# Minibinder changes against an Ammoniphilus N-acetyltransferase

The binder covered a largely hydrophobic patch on an N-acetyltransferase from an unclassified Ammoniphilus. The patch consisted of one face of a helix, with a glutamate at its edge, and the loop that followed it.

Target sequence, possibly one domain of the protein: MLGMYPIIQKGVLHVLRPIQTDDATILYHLFCGEKGGSFLDLPLGSPNTFARWLNEVQAGELLGFCLSRVIMSKQDRVAGLVILSSIDQAARTAEMGTWLGLSYRGIGLNHQAKQEMLEIAFGSLGLDKILLWIADKNIPATKAIKKLPFVTIPEQELYSNEKKHRQFLFSQPFTVYEIHKDLYFLKTKRW

Starting binder, 63 residues: SKKIKRLLKKLAKEYKKQIPSGFFKQGPNQAAIKLLIKIAEEYGLSKKELKKLAKKFRKEIRS

Here is the predicted structure of the unmutated complex.
């Protein structure tokens, strides 16, 4: 094999990096030009609107409310964005959103990005549970999330207030999914 | 510094008066985020000062 790699880490390739100055423009064109946003949960009305939103994400990260990373392709291209939001240290929970450019979907990159972010969430951030809110009409995302062996579907009534709020704001139904730290490690053999 | 302490109090107060809301919308987090951005512009905070203020905020709301 490769005799020069004495410290080959098991597991996922590292596909995440912090947001850099030029990324807002690159991500805007990636998402807008490829018709990736069928659910309007990203503010893609203009480059300026998207850049301001991303600046708010970075401010939230400074305040400890979220953690954001750019997803990079194997060819070192900006491929998408993953965010832990609503980080609650007392409850040890957060929400996760993942967005990929259309040309980067279906090649395993979503899975790699989610796993790398989950390692951060359950490791250095000390969280216990991650929520994912997926619009019911987003069949591709629903199919993708259900393929993950560590995802569970909770009783939706446990989240009824937040669910009503999201459905009102986005004028469509949503389902919440959970990833629990213990099940995640059990399924990925990370004891 | 006295300026950072006063700005921290404003930031913490704004955070505490809001009711939590959803994913990309208003709430204590969004209120604090908007205020931080406004303070940074209004007072011309350097990146170092901004990080210092944010670090103190994280410590304050953790308890």
């Amino acid at each position: 094999m490769l005799g020069m790699y004495p410290i080959i880490q098991k597991g996922v390739l590292h596909v995440l990096r912090p947001i850099q100055t030029d990324d807002a423009t690159i991500l805007y064109h990636l998402f807008c030009g490829e018709k990736g946003g069928s659910f309007l949960d990203l503010p893609l009305g203009s480059p300026n609107t998207f850049a301001r939103w991303l600046n708010e994400v970075q401010a939230g990260e400074l305040l400890g409310f979220c953690l954001s990373r750019v997803i990079m392709s194997k060819q070192d291209r900006v491929a998408g964005l993953v965010i832990l939001s609503s980080i609650d240290q007392a409850a040890r929970t957060a929400e996760m959103g993942t967005w990929l450019g259309l040309s980067y979907r279906g090649i395993g990159l979503n899975h790699q990005a989610k796993q790398e972010m989950l390692e951060i969430a359950f490791g250095s951030l000390g969280l216990d549970k991650i929520l994912l809110w997926i619009a019911d009409k987003n069949i591709p995302a629903t199919k993708a999330i259900k393929k993950l062996p560590f995802v569970t579907i909770p009783e939706q009534e446990l989240y009824s207030n937040e669910k009503k709020h999201r459905q009102f704001l986005f004028s469509q139904p949503f389902t919440v999914y959970e990833i629990h730290k213990d099940l995640y490690f059990l399924k990925t053999k990370r004891w | 510094s006295k300026k950072i302490k006063r700005l921290l109090k404003k930031l913490a107060k704004e955070y505490k008066k809001q009711i939590p809301s959803g994913f990309f919308k208003q709430g204590p987090n969004q209120a604090a985020i908007k205020l931080l951005i406004k303070i940074a512009e209004e007072y011309g905070l350097s990146k170092k000062e901004l990080k210092k203020l944010a670090k103190k905020f994280r410590k304050e709301i953790r308890s």

All structures and binding outcomes here were computed, not measured.

At the start, the binder's second helix lay against the target's Glu56, Ala59, Gly60, Leu63 and Phe65. Its third helix covered the target's Leu62 through Phe65, and Tyr15 of its first helix also reached Phe65. In each round, a script applied one or more changes to the best design so far, the incumbent.

## Round 1: Ala32Pro

Ala32, in the binder's second helix, packed against the target's Phe65. Proline here was predicted to impair binding severely, and no reliable complex emerged. Proline cannot donate a backbone hydrogen bond, so it probably distorted the helix where it met the target.

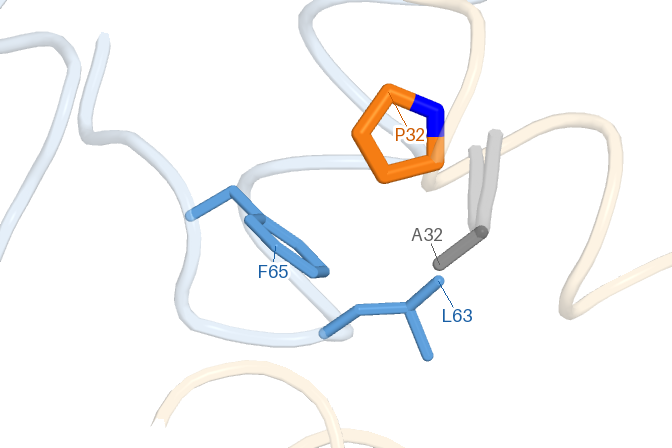
Ala32Pro near Leu63 and Phe65, with the old side chain in gray, the new one in orange and target residues in blue. In every panel, a dashed line is a polar contact in that particular model; the description keeps to bonds found in a majority of the models.

## Round 2: Ile37His

Further along that helix, Ile37 rested on the target's Glu56 and Ala59. With histidine, the modelled interface deteriorated sharply and the binder's placement became uncertain. A flat, polar ring was probably a poor substitute for branched hydrocarbon against the alanine's methyl group.

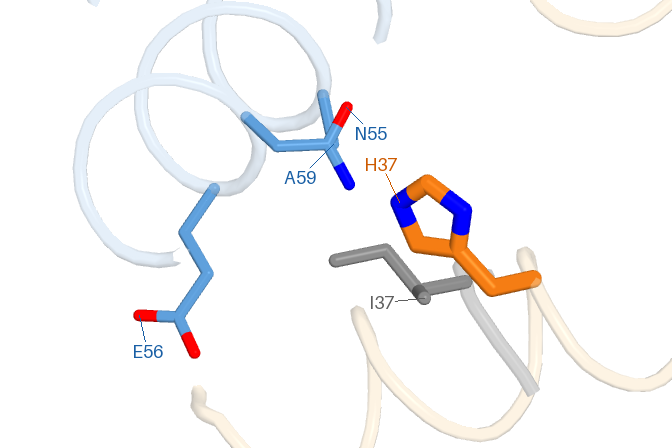
Ile37His, laid onto the earlier design's pose, beside the target's Asn55, Glu56 and Ala59.

## Round 3: Leu36Ala

Leu36, also in the second helix, contacted the target's Ala59 and Leu63. Shortening it to alanine was expected to reduce affinity greatly. No dependable binding arrangement remained, plausibly because a methyl group left a hydrophobic gap unfilled.

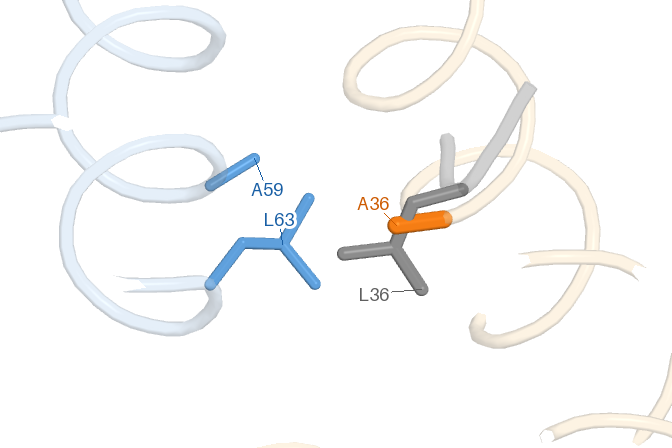
Leu36Ala with the target's Ala59 and Leu63.

## Round 4: Phe23His + Arg58Phe

Phe23, in a binder loop, grazed the target's Glu162. Arg58, in the third helix, hydrogen-bonded to the backbone of the target's Leu62 and lay against Leu63 and Gly64.

The pair was predicted to be strongly deleterious, leaving no credible docked structure. Phenylalanine could not supply the arginine's hydrogen bond, a possible cause, but neither change was tested alone.

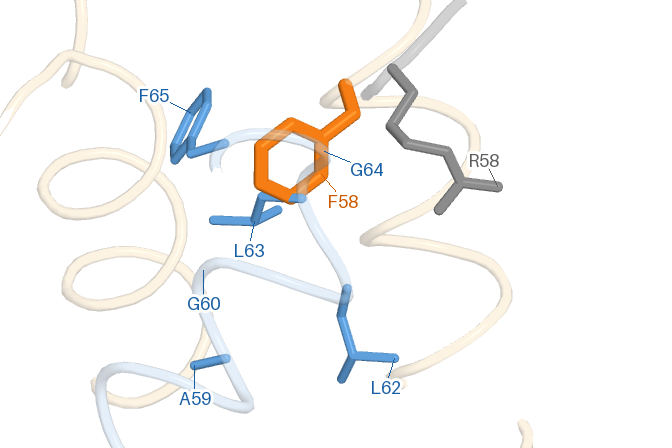
Arg58Phe, laid onto the earlier design's pose, with the target's Ala59, Gly60 and Leu62 through Phe65.

## Round 5: Ile33Leu

Ile33, in the second helix, spanned the target's Glu56, Gly60 and Phe65. The leucine variant was predicted to bind far more weakly and could not be placed reliably. As the two residues are isomers, shape was the likely issue: leucine branches one carbon further out, which may have fitted badly where the target's glycine allowed a close approach.

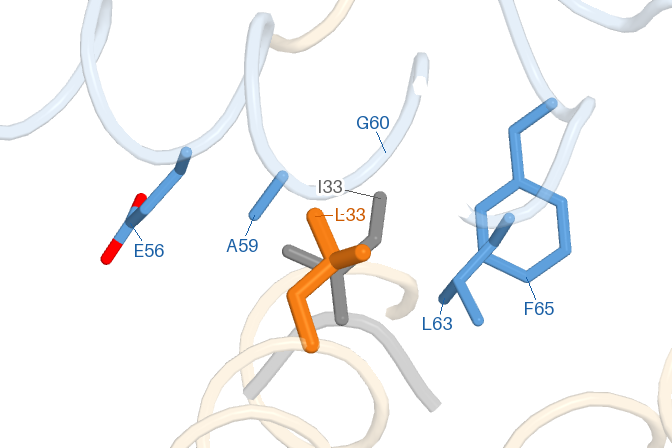
Ile33Leu facing the target's Glu56, Ala59, Gly60, Leu63 and Phe65.

## Round 6: Leu11Arg + Phe57Asp

Leu11, in the first helix, brushed the target's Leu63, while Phe57, in the third, packed on Leu63 and Phe65. Together the changes were predicted to impair binding severely, with no trustworthy complex. Both put charges beside hydrophobic surface, where shedding water is costly, so either could have been responsible.

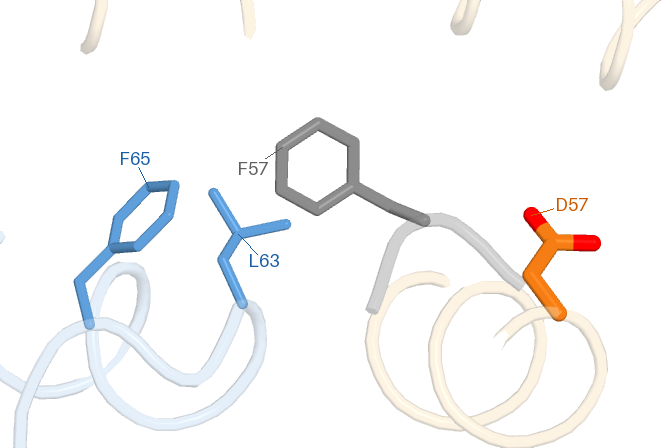
Phe57Asp, laid onto the earlier design's pose, against the target's Leu63 and Phe65.

## Round 7: Leu36Phe

The binder's Leu36 sat against the target's Ala59 and Leu63. Phenylalanine was expected to enhance affinity, and this variant became the incumbent.

The ring kept both contacts and also reached the target's Leu62. Taken with the alanine result, this suggested that the position rewarded enough hydrophobic bulk to cover the helix face.

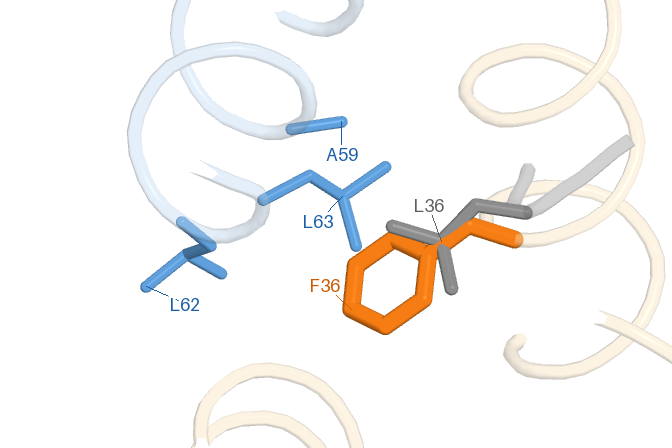
Leu36Phe with the target's Ala59, Leu62 and Leu63.

## Round 8: Ile33Leu + Phe36Met

The binder's Ile33 contacted the target's Glu56, Gly60 and Phe65, and Phe36 covered Ala59, Leu62 and Leu63. The modelled interface deteriorated drastically, and the binder found no convincing position. Ile33Leu had done the same alone, so the round said little about methionine.

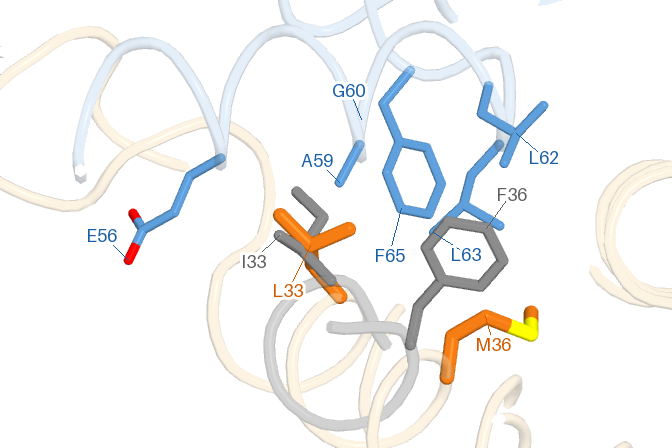
Ile33Leu + Phe36Met beside the target's Glu56, Ala59, Gly60, Leu62, Leu63 and Phe65.

## Round 9: Phe24Ser + Ile33Thr

Phe24, in the binder's loop, packed against the target's Glu162, and Ile33 lay across Glu56, Gly60 and Phe65. The double variant was predicted to bind more tightly and became the incumbent, retaining Phe36.

Ser24 only skimmed Glu162. Thr33 packed on the target's Glu56 and Ala59, no longer on Gly60 or Phe65, and the binder's Gln30 lost a hydrogen bond to Glu56. These contacts did not readily explain the gain, and neither change was isolated. Threonine does share isoleucine's branching at the beta carbon, which leucine lacks, so that shape may have suited the site.

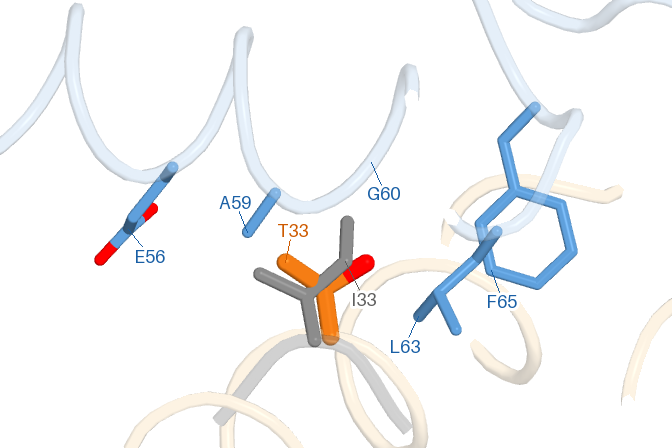
Ile33Thr facing the target's Glu56, Ala59, Gly60, Leu63 and Phe65.

## Round 10: Gln30Tyr

Gln30, early in the second helix, now made no persistent contact with the target. Tyrosine was predicted to be strongly deleterious. It made only glancing contact with the target's Glu56, and the binder shifted position, perhaps because the bulky ring did not fit the existing arrangement.

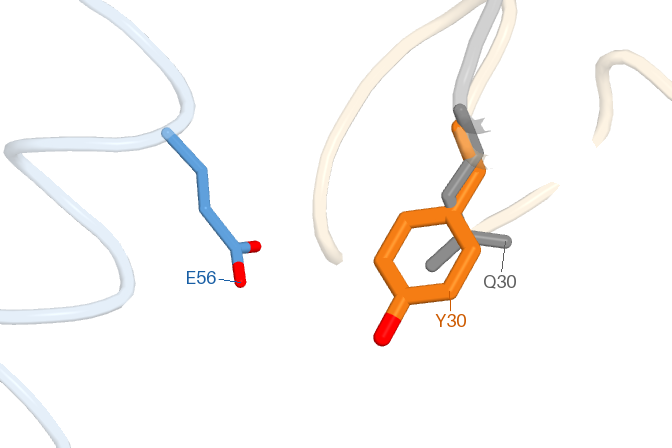
Gln30Tyr near the target's Glu56.

## Round 11: Phe57Met + Arg58Met

The binder's Phe57 packed on the target's Leu63 and Phe65, while Arg58 bonded to the Leu62 backbone and contacted Leu63 and Gly64. Two methionines were expected to reduce affinity greatly.

Met57 kept only Leu63, Met58 touched Leu63 and Phe65 without the hydrogen bond, and the binder's Tyr15 came away from Phe65. Hydrophobicity alone apparently could not replace the aromatic packing and polar anchor, though their shares of the loss were unresolved.

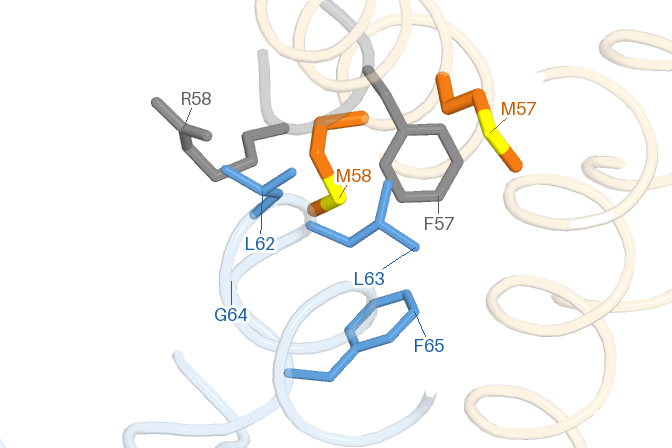
Phe57Met + Arg58Met with the target's Leu62, Leu63, Gly64 and Phe65.

## Round 12: Gln30Tyr + Ile61Met

Gln30 had no lasting target partner, and Ile61, late in the third helix, lightly touched the target's Phe65. This variant was predicted to bind much more weakly.

Tyr30 again grazed the target's Glu56, the binder moved, and Met61 made no steady contact. The tyrosine alone could have accounted for the loss.

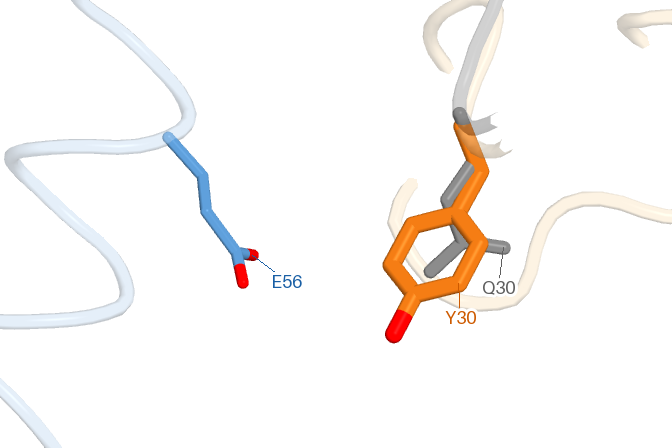
Gln30Tyr from the double variant, beside the target's Glu56.

## Round 13: Lys51Arg

Lys51, in the third helix, made marginal contact with the target's Leu62. Arginine was predicted to be neutral, and the incumbent stayed. It kept the same light contact, as seemed reasonable for a similar side chain at the rim.

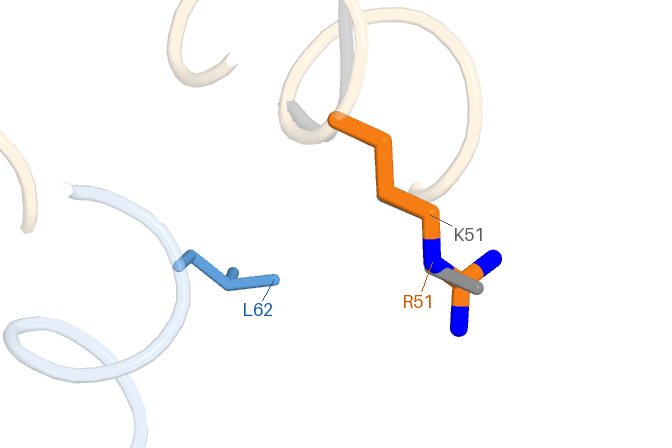
Lys51Arg near the target's Leu62.

## Round 14: Lys51Glu

Glutamate reversed the charge of the same binder lysine at the edge of the target's Leu62. Predicted binding was essentially unchanged, and the variant was not kept. Glu51 also just brushed Leu62, suggesting that charge mattered little here.

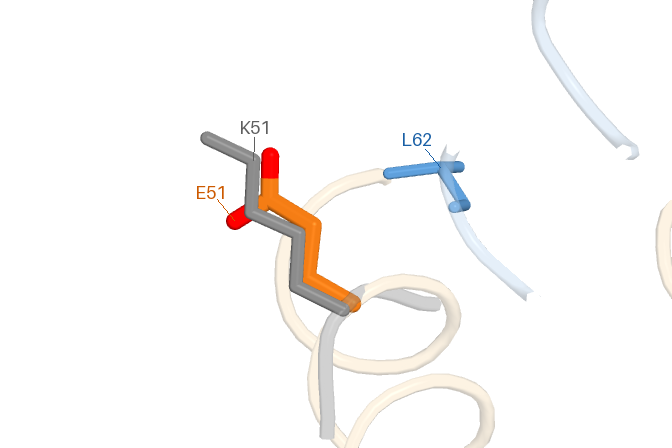
Lys51Glu near the target's Leu62.

## Round 15: Gln30Tyr + Arg58Lys

The binder's Gln30 lacked a steady contact, whereas Arg58 bonded to the target's Leu62 backbone and packed on Leu63 and Gly64. The changes were predicted to impair binding heavily.

Tyr30 skimmed the target's Glu56, and Lys58 preserved the packing but not the hydrogen bond. Because the tyrosine was damaging by itself, the cost of lysine could not be judged.

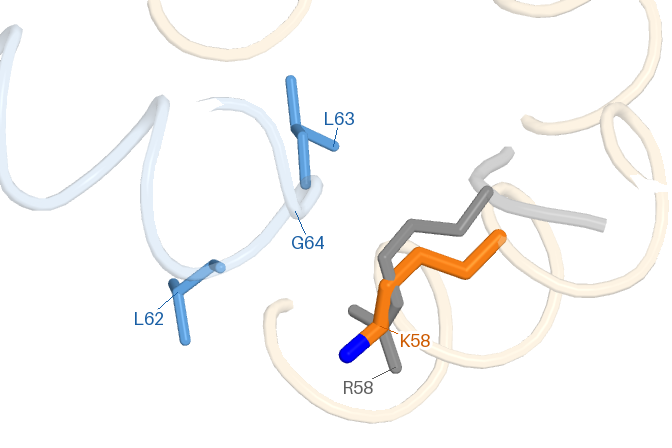
Arg58Lys with the target's Leu62, Leu63 and Gly64.

## Round 16: Ile37Glu

The binder's Ile37 packed against the target's Glu56 and Ala59. With glutamate, the modelled interface deteriorated sharply.

Glu37 still touched Ala59 but brought its negative charge close to Glu56, making repulsion a likely contributor. Since histidine had also fared badly, losing the branched, nonpolar side chain probably mattered too.

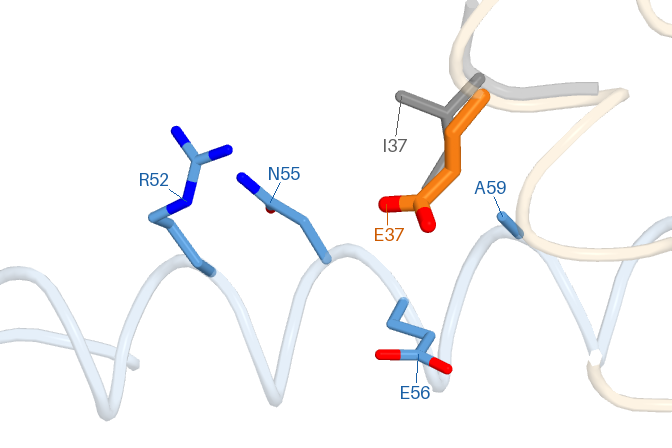
Ile37Glu among the target's Arg52, Asn55, Glu56 and Ala59.

## Round 17: Leu11Val

Leu11, in the first helix, only just reached the target's Leu63. Valine was expected to reduce affinity.

The shorter side chain had no steady target contact, and the binder's Phe36 lost its packing on Ala59 and Leu62. Leu11 may therefore have acted indirectly, helping to hold that ring in place.

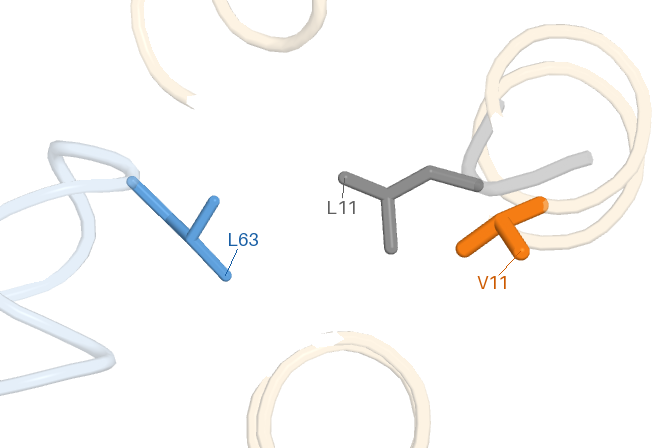
Leu11Val near the target's Leu63.

## Round 18: Arg58Asn + Ile61Ala

The binder's Arg58 bonded to the target's Leu62 backbone and lay on Leu63 and Gly64, while Ile61 grazed Phe65. The variant was predicted to bind more weakly.

Asn58 retained only Leu63, and Ala61 made no lasting contact. Elsewhere, the binder's Phe23 met the target's Asn161, and the binder's Arg62 packed on the target's Gly64 and hydrogen-bonded to its backbone. That substitute bond may have softened the loss, which could not be assigned to either change alone.

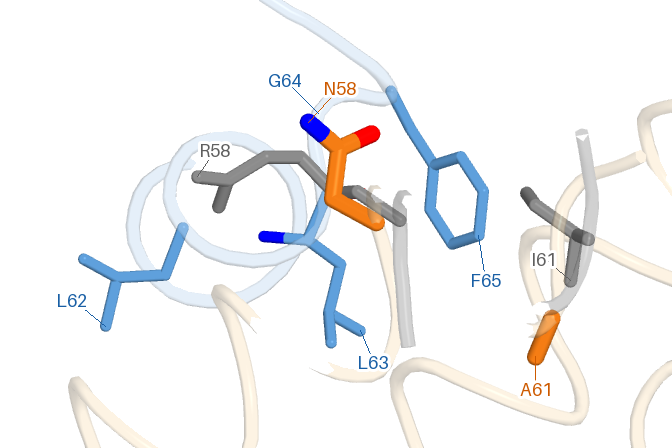
Arg58Asn + Ile61Ala with the target's Leu62, Leu63, Gly64 and Phe65.

## The resulting design

The best design came from round 9 and carried Phe24Ser + Ile33Thr + Leu36Phe. It was predicted to bind far more tightly than the starting binder, with a confidently modelled interface.

Final sequence: SKKIKRLLKKLAKEYKKQIPSGFSKQGPNQAATKLFIKIAEEYGLSKKELKKLAKKFRKEIRS

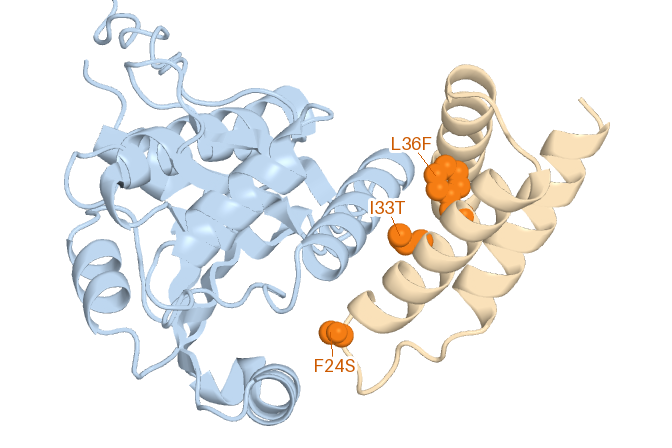
The whole final complex, with the target in pale blue, the binder in pale orange and side chains that differ from the start as orange spheres.

## What the target wanted from a binder

The predictions favored hydrophobic cover for the target's Ala59, Leu62, Leu63 and Phe65. On the binder, that meant a large ring at 36, isoleucine at 37 and a leucine at 11 that appeared to support the ring. Position 33 seemed to suit a beta-branched side chain, with threonine, introduced alongside Ser24, in the best design. Tyr15, Asn29, Ala32 and Phe57 surrounded the target's Phe65, and Ala54 met its Leu62.

Polar contacts bordered this patch. The binder's Arg58 hydrogen-bonded to the target's Leu62 backbone, and every variant replacing Arg58 or Phe57 was predicted to bind more weakly, though always with a second change present. The binder's Lys25 and Lys34 formed salt bridges with the target's Asp88 and Glu56, respectively, but neither was varied. Binder position 51 tolerated either charge.

The predictions argued against tyrosine at binder position 30, proline at 32, leucine at 33, shorter side chains at 11 or 36, and histidine or glutamate at 37, beside the target's Glu56.